Scientist: This site on a bacterial DUF1722 domain-containing protein is mostly helical, with charged side chains mixed among hydrophobic ones. How can an antibody Fv cover the greasy parts without burying a charge that has no partner?

The target sequence is MNDNKKISQKLWAQNKYLVLSKSQKIYKDIRALLKKEDIAPDEVQLLIDQAIKLEENPKEVINSLQHIWGYFKNCAEKNAKEKFLNMIELYKYGKINKKEILIYLLTLLKKYPNKYLEDSNIFKEEEN

The starting Fv is VH: QVQLQQPGAELVKPGASVKLSCKASGYTFTDYYMHWVKQRPGHGLEWIGEINPNSGNTNYNEKIQKKATLTADKSSSTAFMQLSSLTSEDSAVYYCARAYAAFVLDVWGAGTTVTVSS VL: DILLTQSPAILSVSPGERVSFSCRASQSVLMFLHWYQQRTNGSPRLLIKYSSQSVSGIPSRFSGSGSGTDFTLSINSVESEDIANYYCQQTFSLPYTFGSGTKLEIK

Structure prediction before any mutation:
């Protein structure tokens, strides 16, 4: 018995913020796809792969990083928010790359654990 | 060029205060955190604290007796550290350093040598 | 506070040799470990950021590795200009801390 819906939902959860950092359109397309009764994991993977191949777009990256920041908004100290916003401005003007911001968000994730984010592939793309 | 200019030396008496300056040039002063680092002979490097020059907000090394007060002047692109109630243990070189992405000290001043007379 | 233990305190090698500097953290700092060089009478200079990332303007003979608690800085062929003290720094947790340093000497 295939459990296609569970597989597709797990695949999505792991790649949601990575996809959002690449294309809001593909993000929405996958969400629509996941509403189908008879979902195929290969369809979800195909769209994820299309998003991953896109060139970096700073607007989409900032949007995704701000969504991740939302997990820490209510628990992080004022100092953490100031550092995050400073890095977003530096990234916007090409003074740092997105890797620096992702590395910072990992420190917050260590301090304020969240299983959903811990399993997210956006944090893993820069490793190797 | 990105530069941090610090006075070379300060001679102070025990119990007094001193205000050390760090003038930034070649970059937008308010975009980057400024850190301060102490180096005593034989004790290596010790992180004192950091300031966001845009907001004036600070974080200090809580292990150091609260000797340091960090401030920043946007109009002169200058960060300051005031050291109070000086003793001979405060004789050291004090560096300012710019933080790339808030954490990585990519540009350092030449340091100010503070000598507390006995 | 996170203690960074650097060993050995002094390394003495011949020109052209490979040398490695060790930095061990008292608890995990992930990849938030940076390396600095300080020549006599000089300011610290950033060599390696985030454990293993290169820094513009630093010779390619310098490299870094490790994560968590055990970190290594390497020079694959030591040159006379590399005579200096080498410090690791963690920026994972406040207060940020430096290692005690390793002095490199050339025979």
């Amino acid at each position: 018995m295939n459990d296609n819906k569970k597989i597709s939902q797990k695949l999505w959860a792991q790649n949601k913020y990575l996809v959002l950092s690449k294309s809001q359109k593909i993000y929405k397309d996958i969400r629509a796809l996941l509403k189908k009764e008879d979902i195929a994991p290969d369809e979800v993977q195909l769209l994820i792969d299309q998003a991953i191949k896109l060139e970096e777009n700073p607007k989409e990256v900032i949007n995704s990083l701000q969504h991740i920041w939302g997990y820490f908004k209510n628990c992080a100290e004022k100092n953490a928010k100031e550092k995050f916003l400073n890095m977003i401005e530096l990234y916007k003007y090409g003074k740092i790359n997105k890797k620096e911001i992702l590395i910072y968000l990992l420190t917050l994730l260590k301090k304020y654990p969240n299983k959903y984010l811990e399993d997210s592939n956006i944090f893993k793309e820069e490793e190797n | 060029q990105v530069q941090l200019q610090q006075p070379g030396a300060e001679l102070v008496k025990p119990g007094a205060s001193v205000k050390l300056s760090c003038k930034a040039s070649g970059y937008t002063f308010t975009d980057y955190y400024m850190h301060w680092v102490k180096q005593r002979p034989g004790h290596g490097l010790e992180w004192i604290g950091e300031i966001n020059p845009n907001s004036g907000n600070t974080n200090y090394n809580e292990k150091i007796q609260k000797k340091a007060t960090l401030t920043a002047d946007k109009s002169s692109s200058t960060a300051f550290m005031q050291l109070s109630s000086l003793t001979s243990e405060d004789s050291a070189v004090y560096y300012c350093a710019r933080a790339y992405a808030a954490f990585v000290l990519d540009v350092w001043g030449a340091g100010t040598t503070v000598t507390v007379s006995s | 506070d996170i203690l960074l233990t650097q060993s050995p305190a002094i390394l003495s090698v011949s020109p052209g040799e490979r040398v490695s500097f060790s930095c061990r953290a008292s608890q995990s700092v992930l990849m938030f470990l940076h390396w600095y060089q300080q020549r006599t009478n000089g300011s610290p200079r950033l060599l390696i950021k985030y454990s293993s990332q290169s820094v513009s303007g630093i010779p390619s003979r310098f490299s870094g590795s490790g994560s968590g608690t055990d970190f290594t800085l390497s020079i694959n062929s030591v040159e006379s200009e590399d005579i200096a003290n080498y410090y690791c720094q963690q920026t994972f947790s406040l207060p940020y801390t430096f290692g005690s340093g390793t002095k490199l000497e050339i025979k």

Colleague: Every structure and outcome here is computed, and none is measured. Numbering runs sequentially along each chain, and antibody residues are marked VH or VL. Each round is compared with the reference, the best design so far. That is initially the starting Fv, which has no reliably predicted binding mode.

Scientist: What does VH N57D, in CDR-H2, do?

Colleague: Predicted affinity falls. The mutation swaps a neutral amide for a similarly sized carboxylate, but neither version docks convincingly, so contacts cannot explain the drop.

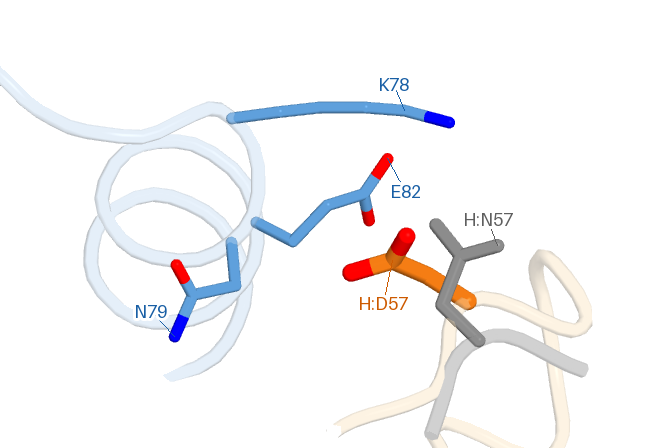
VH N57D near target Lys78, Asn79 and Glu82, with the old side chain gray, the new one orange and target residues blue. Throughout, dashed lines are the polar contacts of just the one model drawn; only those that persist from model to model count as bonds in the text.

Scientist: How about VH N52S in CDR-H2, VH A101E and A102I in CDR-H3, and VL F92H in CDR-L3?

Colleague: The combination is predicted to bind worse. It adds charge and bulk to CDR-H3 while altering two other loops. Placement stays uncertain, and no single mutation can be blamed.

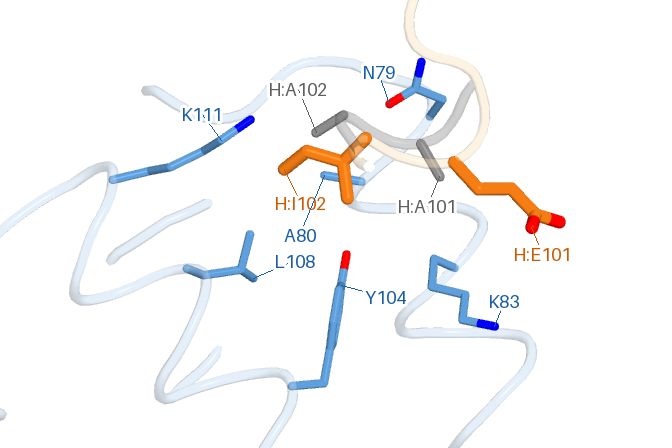
VH A102I and A101E with target Asn79, Ala80, Lys83, Tyr104, Leu108 and Lys111, the old binder overlaid on the new pose.

Scientist: And VL Y50H, in CDR-L2?

Colleague: It is computed to be unfavorable. Histidine offers a smaller ring and lacks tyrosine's hydroxyl, but without a dependable pose I can't tie that to any contact.

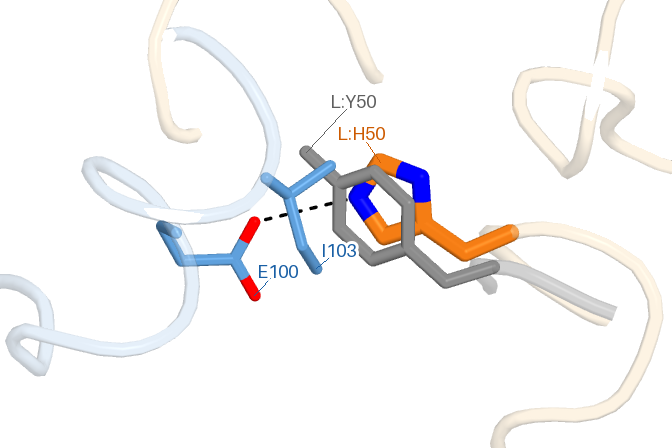
VL Y50H beside target Glu100 and Ile103.

Scientist: What happens with VL Y96F, in CDR-L3?

Colleague: This is predicted to diminish binding. Only a hydroxyl is removed, and with docking still unresolved, its role is unclear. The starting Fv remains the reference.

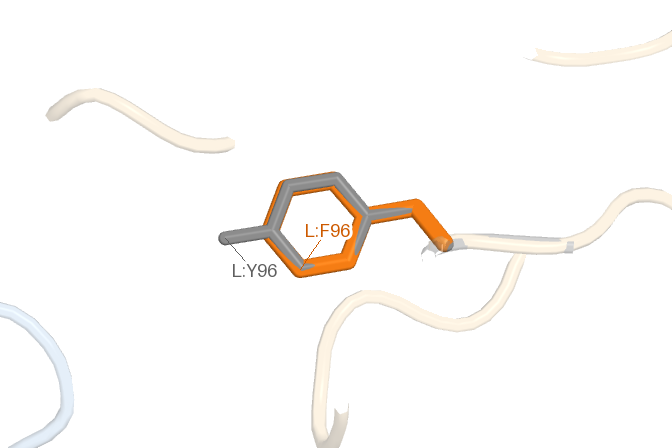
VL Y96F, the old binder overlaid on the new pose, with no target residue close enough to draw.

Scientist: What about VL S93D, in the same loop?

Colleague: Predicted affinity rises sharply. The serine version has no settled pose, whereas VL Asp93 lies against target Lys111 and forms a salt bridge with it. Pairing a carboxylate with that lysine plausibly fixes the antibody's position on the helical surface. This becomes the reference.

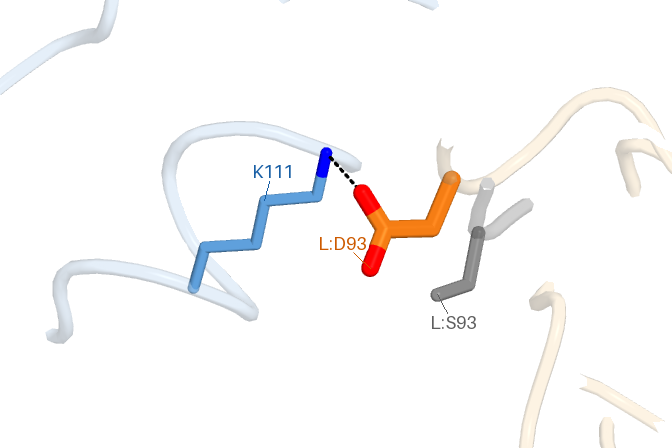
VL S93D beside target Lys111.

Scientist: From there, what does VH Y33D in CDR-H1 do?

Colleague: It is predicted to bind far worse. In the reference, VH Tyr33 hydrogen-bonds to target Glu82 and rests against Lys83 and Asn86. With aspartate, the model no longer places the antibody reliably. The likely costs are losing the ring's broad surface and bringing a negative charge near Glu82.

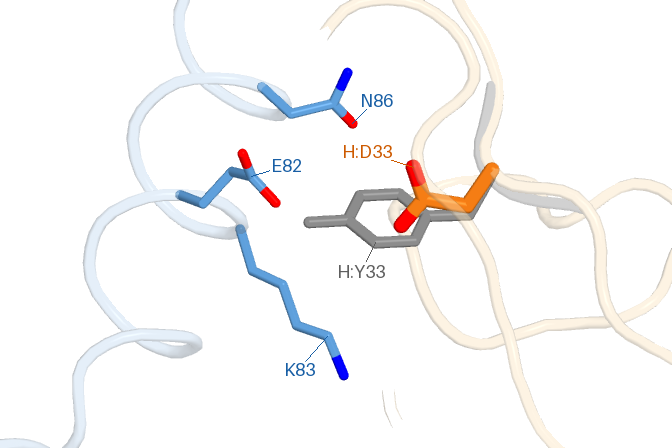
VH Y33D with target Glu82, Lys83 and Asn86, the variant overlaid on the earlier pose.

Scientist: And VL V55L, in CDR-L2?

Colleague: Predicted affinity is essentially unchanged. Neither side chain makes lasting contact with the target, so the extra carbon presumably has nothing to engage. The reference keeps valine.

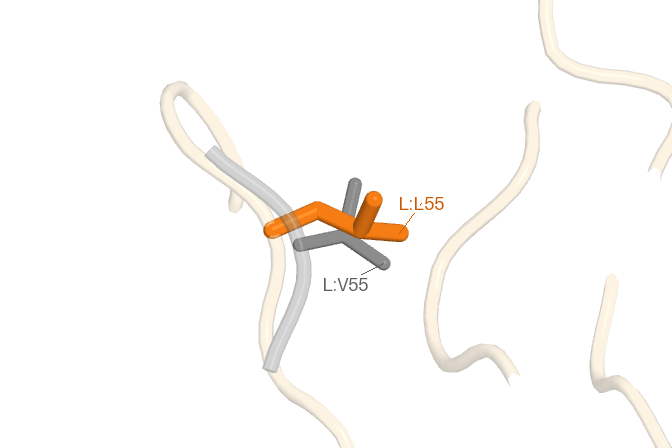
VL V55L, with no target residue near enough to show.

Scientist: How does VH E50D, in CDR-H2, fare?

Colleague: It is computed to be strongly unfavorable. VH Glu50 makes a salt bridge with target Lys83, while the aspartate variant has no trustworthy pose. The charge is the same, so reach is the probable issue: one methylene fewer may leave the carboxylate short of the lysine.

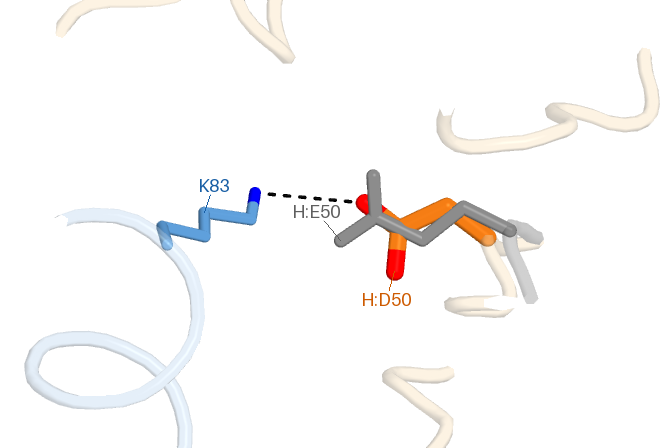
VH E50D beside target Lys83.

Scientist: Suppose VH D31F, in CDR-H1, comes with VL Y50R, F92S and Y96K?

Colleague: Predicted affinity falls steeply, and the pose becomes uncertain. In the reference, VH Asp31 makes a backbone hydrogen bond with target Asn86. VL Tyr50 hydrogen-bonds to target Glu100 and leans on it and Ile103. VL Phe92 covers target Thr107, Lys110 and Lys111, with a backbone hydrogen bond to the last, and VL Tyr96 hydrogen-bonds to target Lys83. Removing three rings and adding positive charge to face a lysine-rich surface could both hurt, but the effects can't be separated.

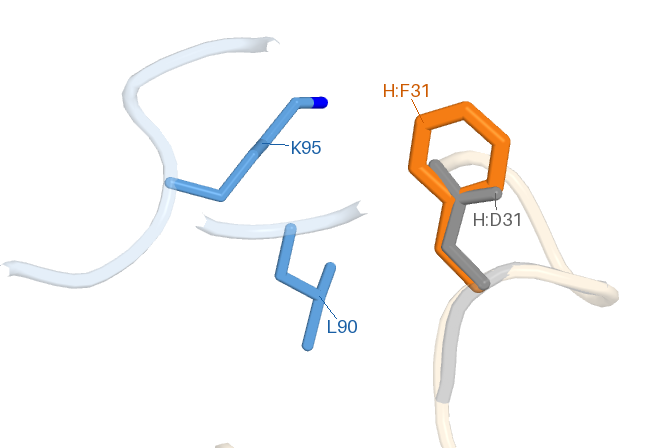
VH D31F with target Leu90 and Lys95, the variant overlaid on the earlier pose.

Scientist: What about VL Y96F alone, on the current reference?

Colleague: It is predicted to diminish binding greatly. Phenylalanine keeps the ring but cannot hydrogen-bond to target Lys83 as VL Tyr96 does, and the docking loses its definition. Since this mutation is computed to be unfavorable in both backgrounds, the hydroxyl itself seems to matter.

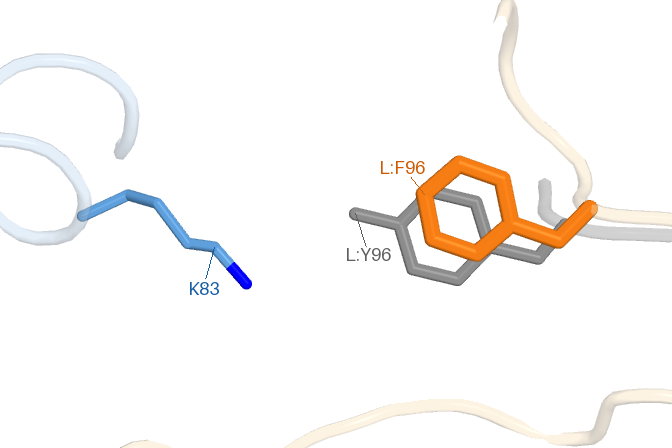
VL Y96F beside target Lys83.

Scientist: And VH N59I in CDR-H2, together with VH Y100L, VH A101V and VL D93L?

Colleague: That set is predicted to bind much worse, with no clear pose. In the reference, VH Asn59 touches target Asn79, VH Tyr100 lies on target Ile96 and Glu100, and VH Ala101 also meets that isoleucine. All become branched hydrophobic residues, as does VL Asp93, which forfeits its salt bridge to target Lys111. That loss is a natural suspect, though this round doesn't isolate it.

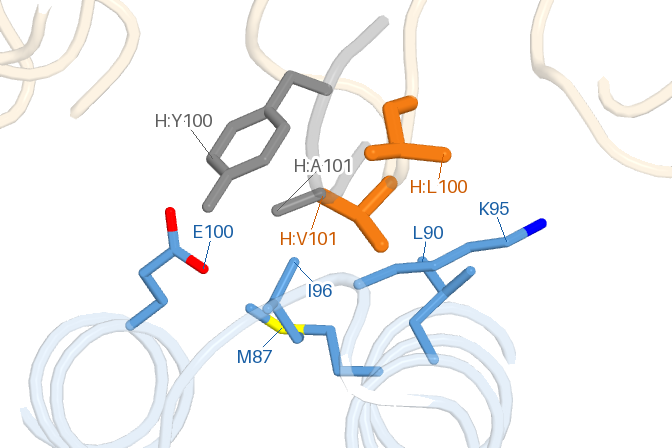
VH A101V and Y100L with target Met87, Leu90, Lys95, Ile96 and Glu100.

Scientist: What does VL F32L, in CDR-L1, do?

Colleague: It is predicted to boost binding. VL Phe32 contacts target Ile103, Tyr104 and Thr107. Leucine keeps Ile103 and Thr107 but gives up Tyr104, while VH Ala101 gains contact with target Glu100. A smaller hydrophobic side chain may let the neighboring loops settle closer to the helix. The mutation joins the reference.

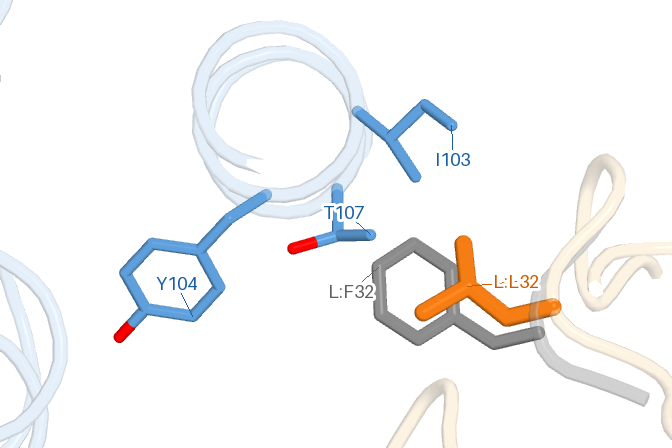
VL F32L with target Ile103, Tyr104 and Thr107.

Scientist: How about VH N54R and S55F in CDR-H2, plus VH A102D and VL S52T?

Colleague: Predicted affinity rises, and all four are carried forward. VH Ala102 simply rests against target Lys83, whereas aspartate adds a salt bridge. VH Arg54 grazes target Asn86, Glu89 and Leu90, where asparagine had no steady partner. VH Phe55 trades serine's hydrogen bond to target Glu82 for a light touch on Asn86. VL position 52, in CDR-L2, has no persistent contact either way.

Nearby, VH Asp31 exchanges its backbone bond to target Asn86 for contact with Leu90 and a salt bridge to Lys95, and VH Phe103 picks up target Glu100. VH Tyr32 loses target Leu90, and VH Tyr33 loses its hydrogen bond to target Glu82. The new charge pairs could explain the gain, but the credit belongs to the group.

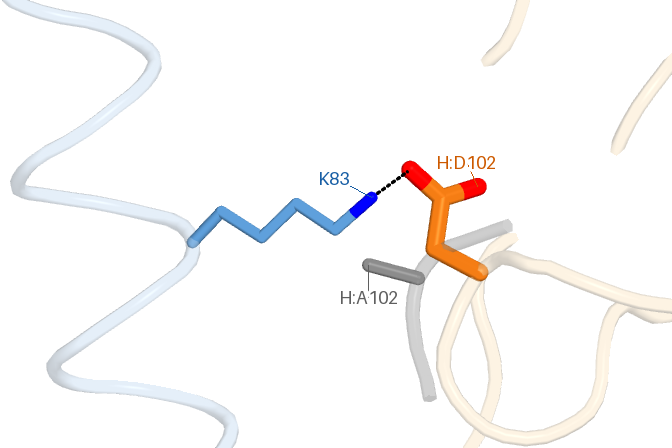
VH A102D beside target Lys83.

Scientist: And VH D102E?

Colleague: This one is computed to be unfavorable. Glutamate gives up aspartate's salt bridge with target Lys83, instead lying against Asn86 and Met87 and hydrogen-bonding to Asn86 and the Met87 backbone. VH Glu50 pairs with the target lysine, VL Leu32 gains contact with target Thr107, and VL Phe92 gains a backbone bond to target Lys111. However, VH Phe103 loses target Glu100 and Ile103, and VL Tyr50 loses its hydrogen bond to that glutamate. The longer side chain seems to overshoot and disturb the central packing, so aspartate stays.

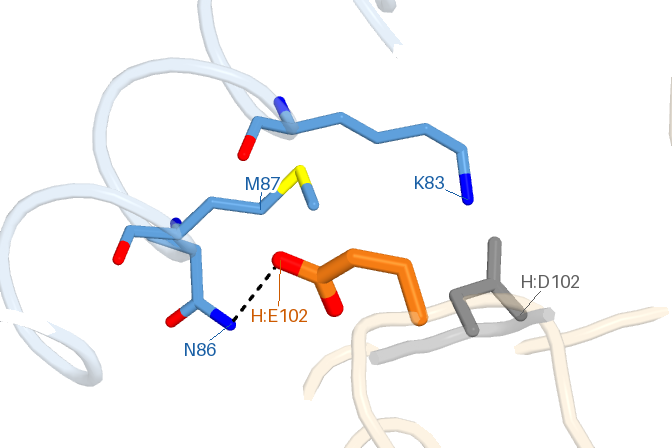
VH D102E with target Lys83, Asn86 and Met87.

Scientist: What of VH D31S and F103W, with VL L30F in CDR-L1 and VL D93A?

Colleague: Predicted affinity drops heavily, and no reliable pose remains. VH Asp31 and VL Asp93 can no longer form salt bridges to target Lys95 and Lys111. Larger side chains replace VH Phe103, which sits among target Met87, Glu100, Ile103 and Tyr104, and VL Leu30, which meets target Leu106, Thr107 and Lys110. Lost charge pairing, crowding or both may be responsible.

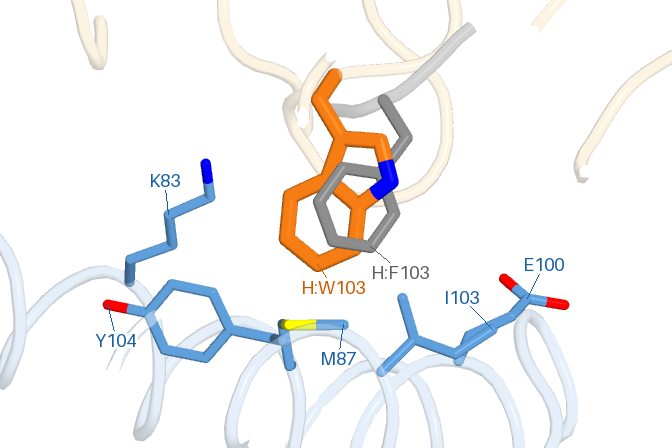
VH F103W with target Lys83, Met87, Glu100, Ile103 and Tyr104.

Scientist: And VH N59L, Y100H and F103K, with VL L30R?

Colleague: Together they are predicted to weaken binding severely, leaving the placement unresolved. Leucine cannot reproduce the hydrogen bond from VH Asn59 to target Asn79. Histidine shortens VH Tyr100, which contacts target Ile96 and hydrogen-bonds to Glu100. VH Phe103 and VL Leu30 give way to positive charges facing partly hydrophobic patches, which is probably costly, although the individual effects are unknown.

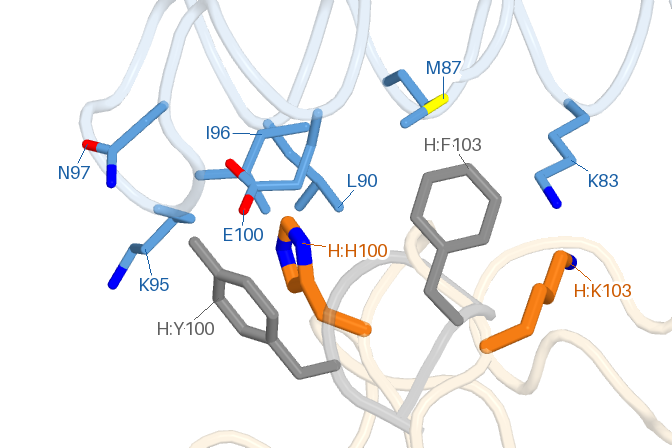
VH Y100H and F103K with target Lys83, Met87, Leu90, Lys95, Ile96, Asn97 and Glu100, the variant overlaid on the earlier pose.

Scientist: Which design comes out best overall?

Colleague: The one carrying VH N54R, S55F and A102D with VL F32L, S52T and S93D. It is predicted to bind far better than the start, with a confidently modelled interface.

Its sequence is VH: QVQLQQPGAELVKPGASVKLSCKASGYTFTDYYMHWVKQRPGHGLEWIGEINPRFGNTNYNEKIQKKATLTADKSSSTAFMQLSSLTSEDSAVYYCARAYADFVLDVWGAGTTVTVSS VL: DILLTQSPAILSVSPGERVSFSCRASQSVLMLLHWYQQRTNGSPRLLIKYSTQSVSGIPSRFSGSGSGTDFTLSINSVESEDIANYYCQQTFDLPYTFGSGTKLEIK

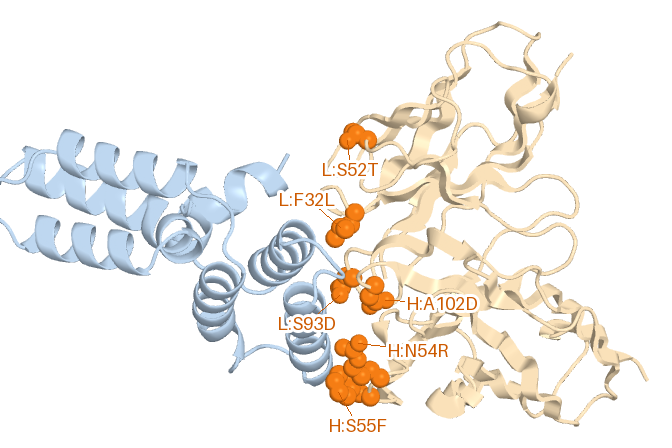
The whole final complex, target pale blue and binder pale orange, with side chains that differ from the start as orange spheres.

Scientist: So what does this target want from a binder?

Colleague: The predictions favor carboxylates facing its lysines: VL Asp93 for Lys111, VH Asp102 for Lys83 and VH Asp31 for Lys95, with the clearest evidence for the first. Length matters too. Aspartate is preferred at VH 102 and glutamate at VH 50, although the latter's salt bridge isn't a steady feature of the final model.

They also favor moderately sized hydrophobic side chains along the helix bearing target Ile103 and Thr107: VH Phe103 and VL Leu30, Met31, Leu32 and Phe92. Hydrogen bonds complete the interface. VL Tyr96 reaches target Lys83, VL Tyr50 and VH Tyr100 reach target Glu100, and VL Gln53 reaches target Lys99. VH Asn52, Asn57 and Asn59 pair with target Asn86, Glu82 and Asn79, respectively.

The predictions argue against removing the VL Tyr96 hydroxyl or placing an acid at VH 33 or 57, near target Glu82. More tentatively, since those mutations come in groups, they disfavor neutralizing the lysine-facing aspartates and adding bulk or positive charge at VH 103 and VL 30.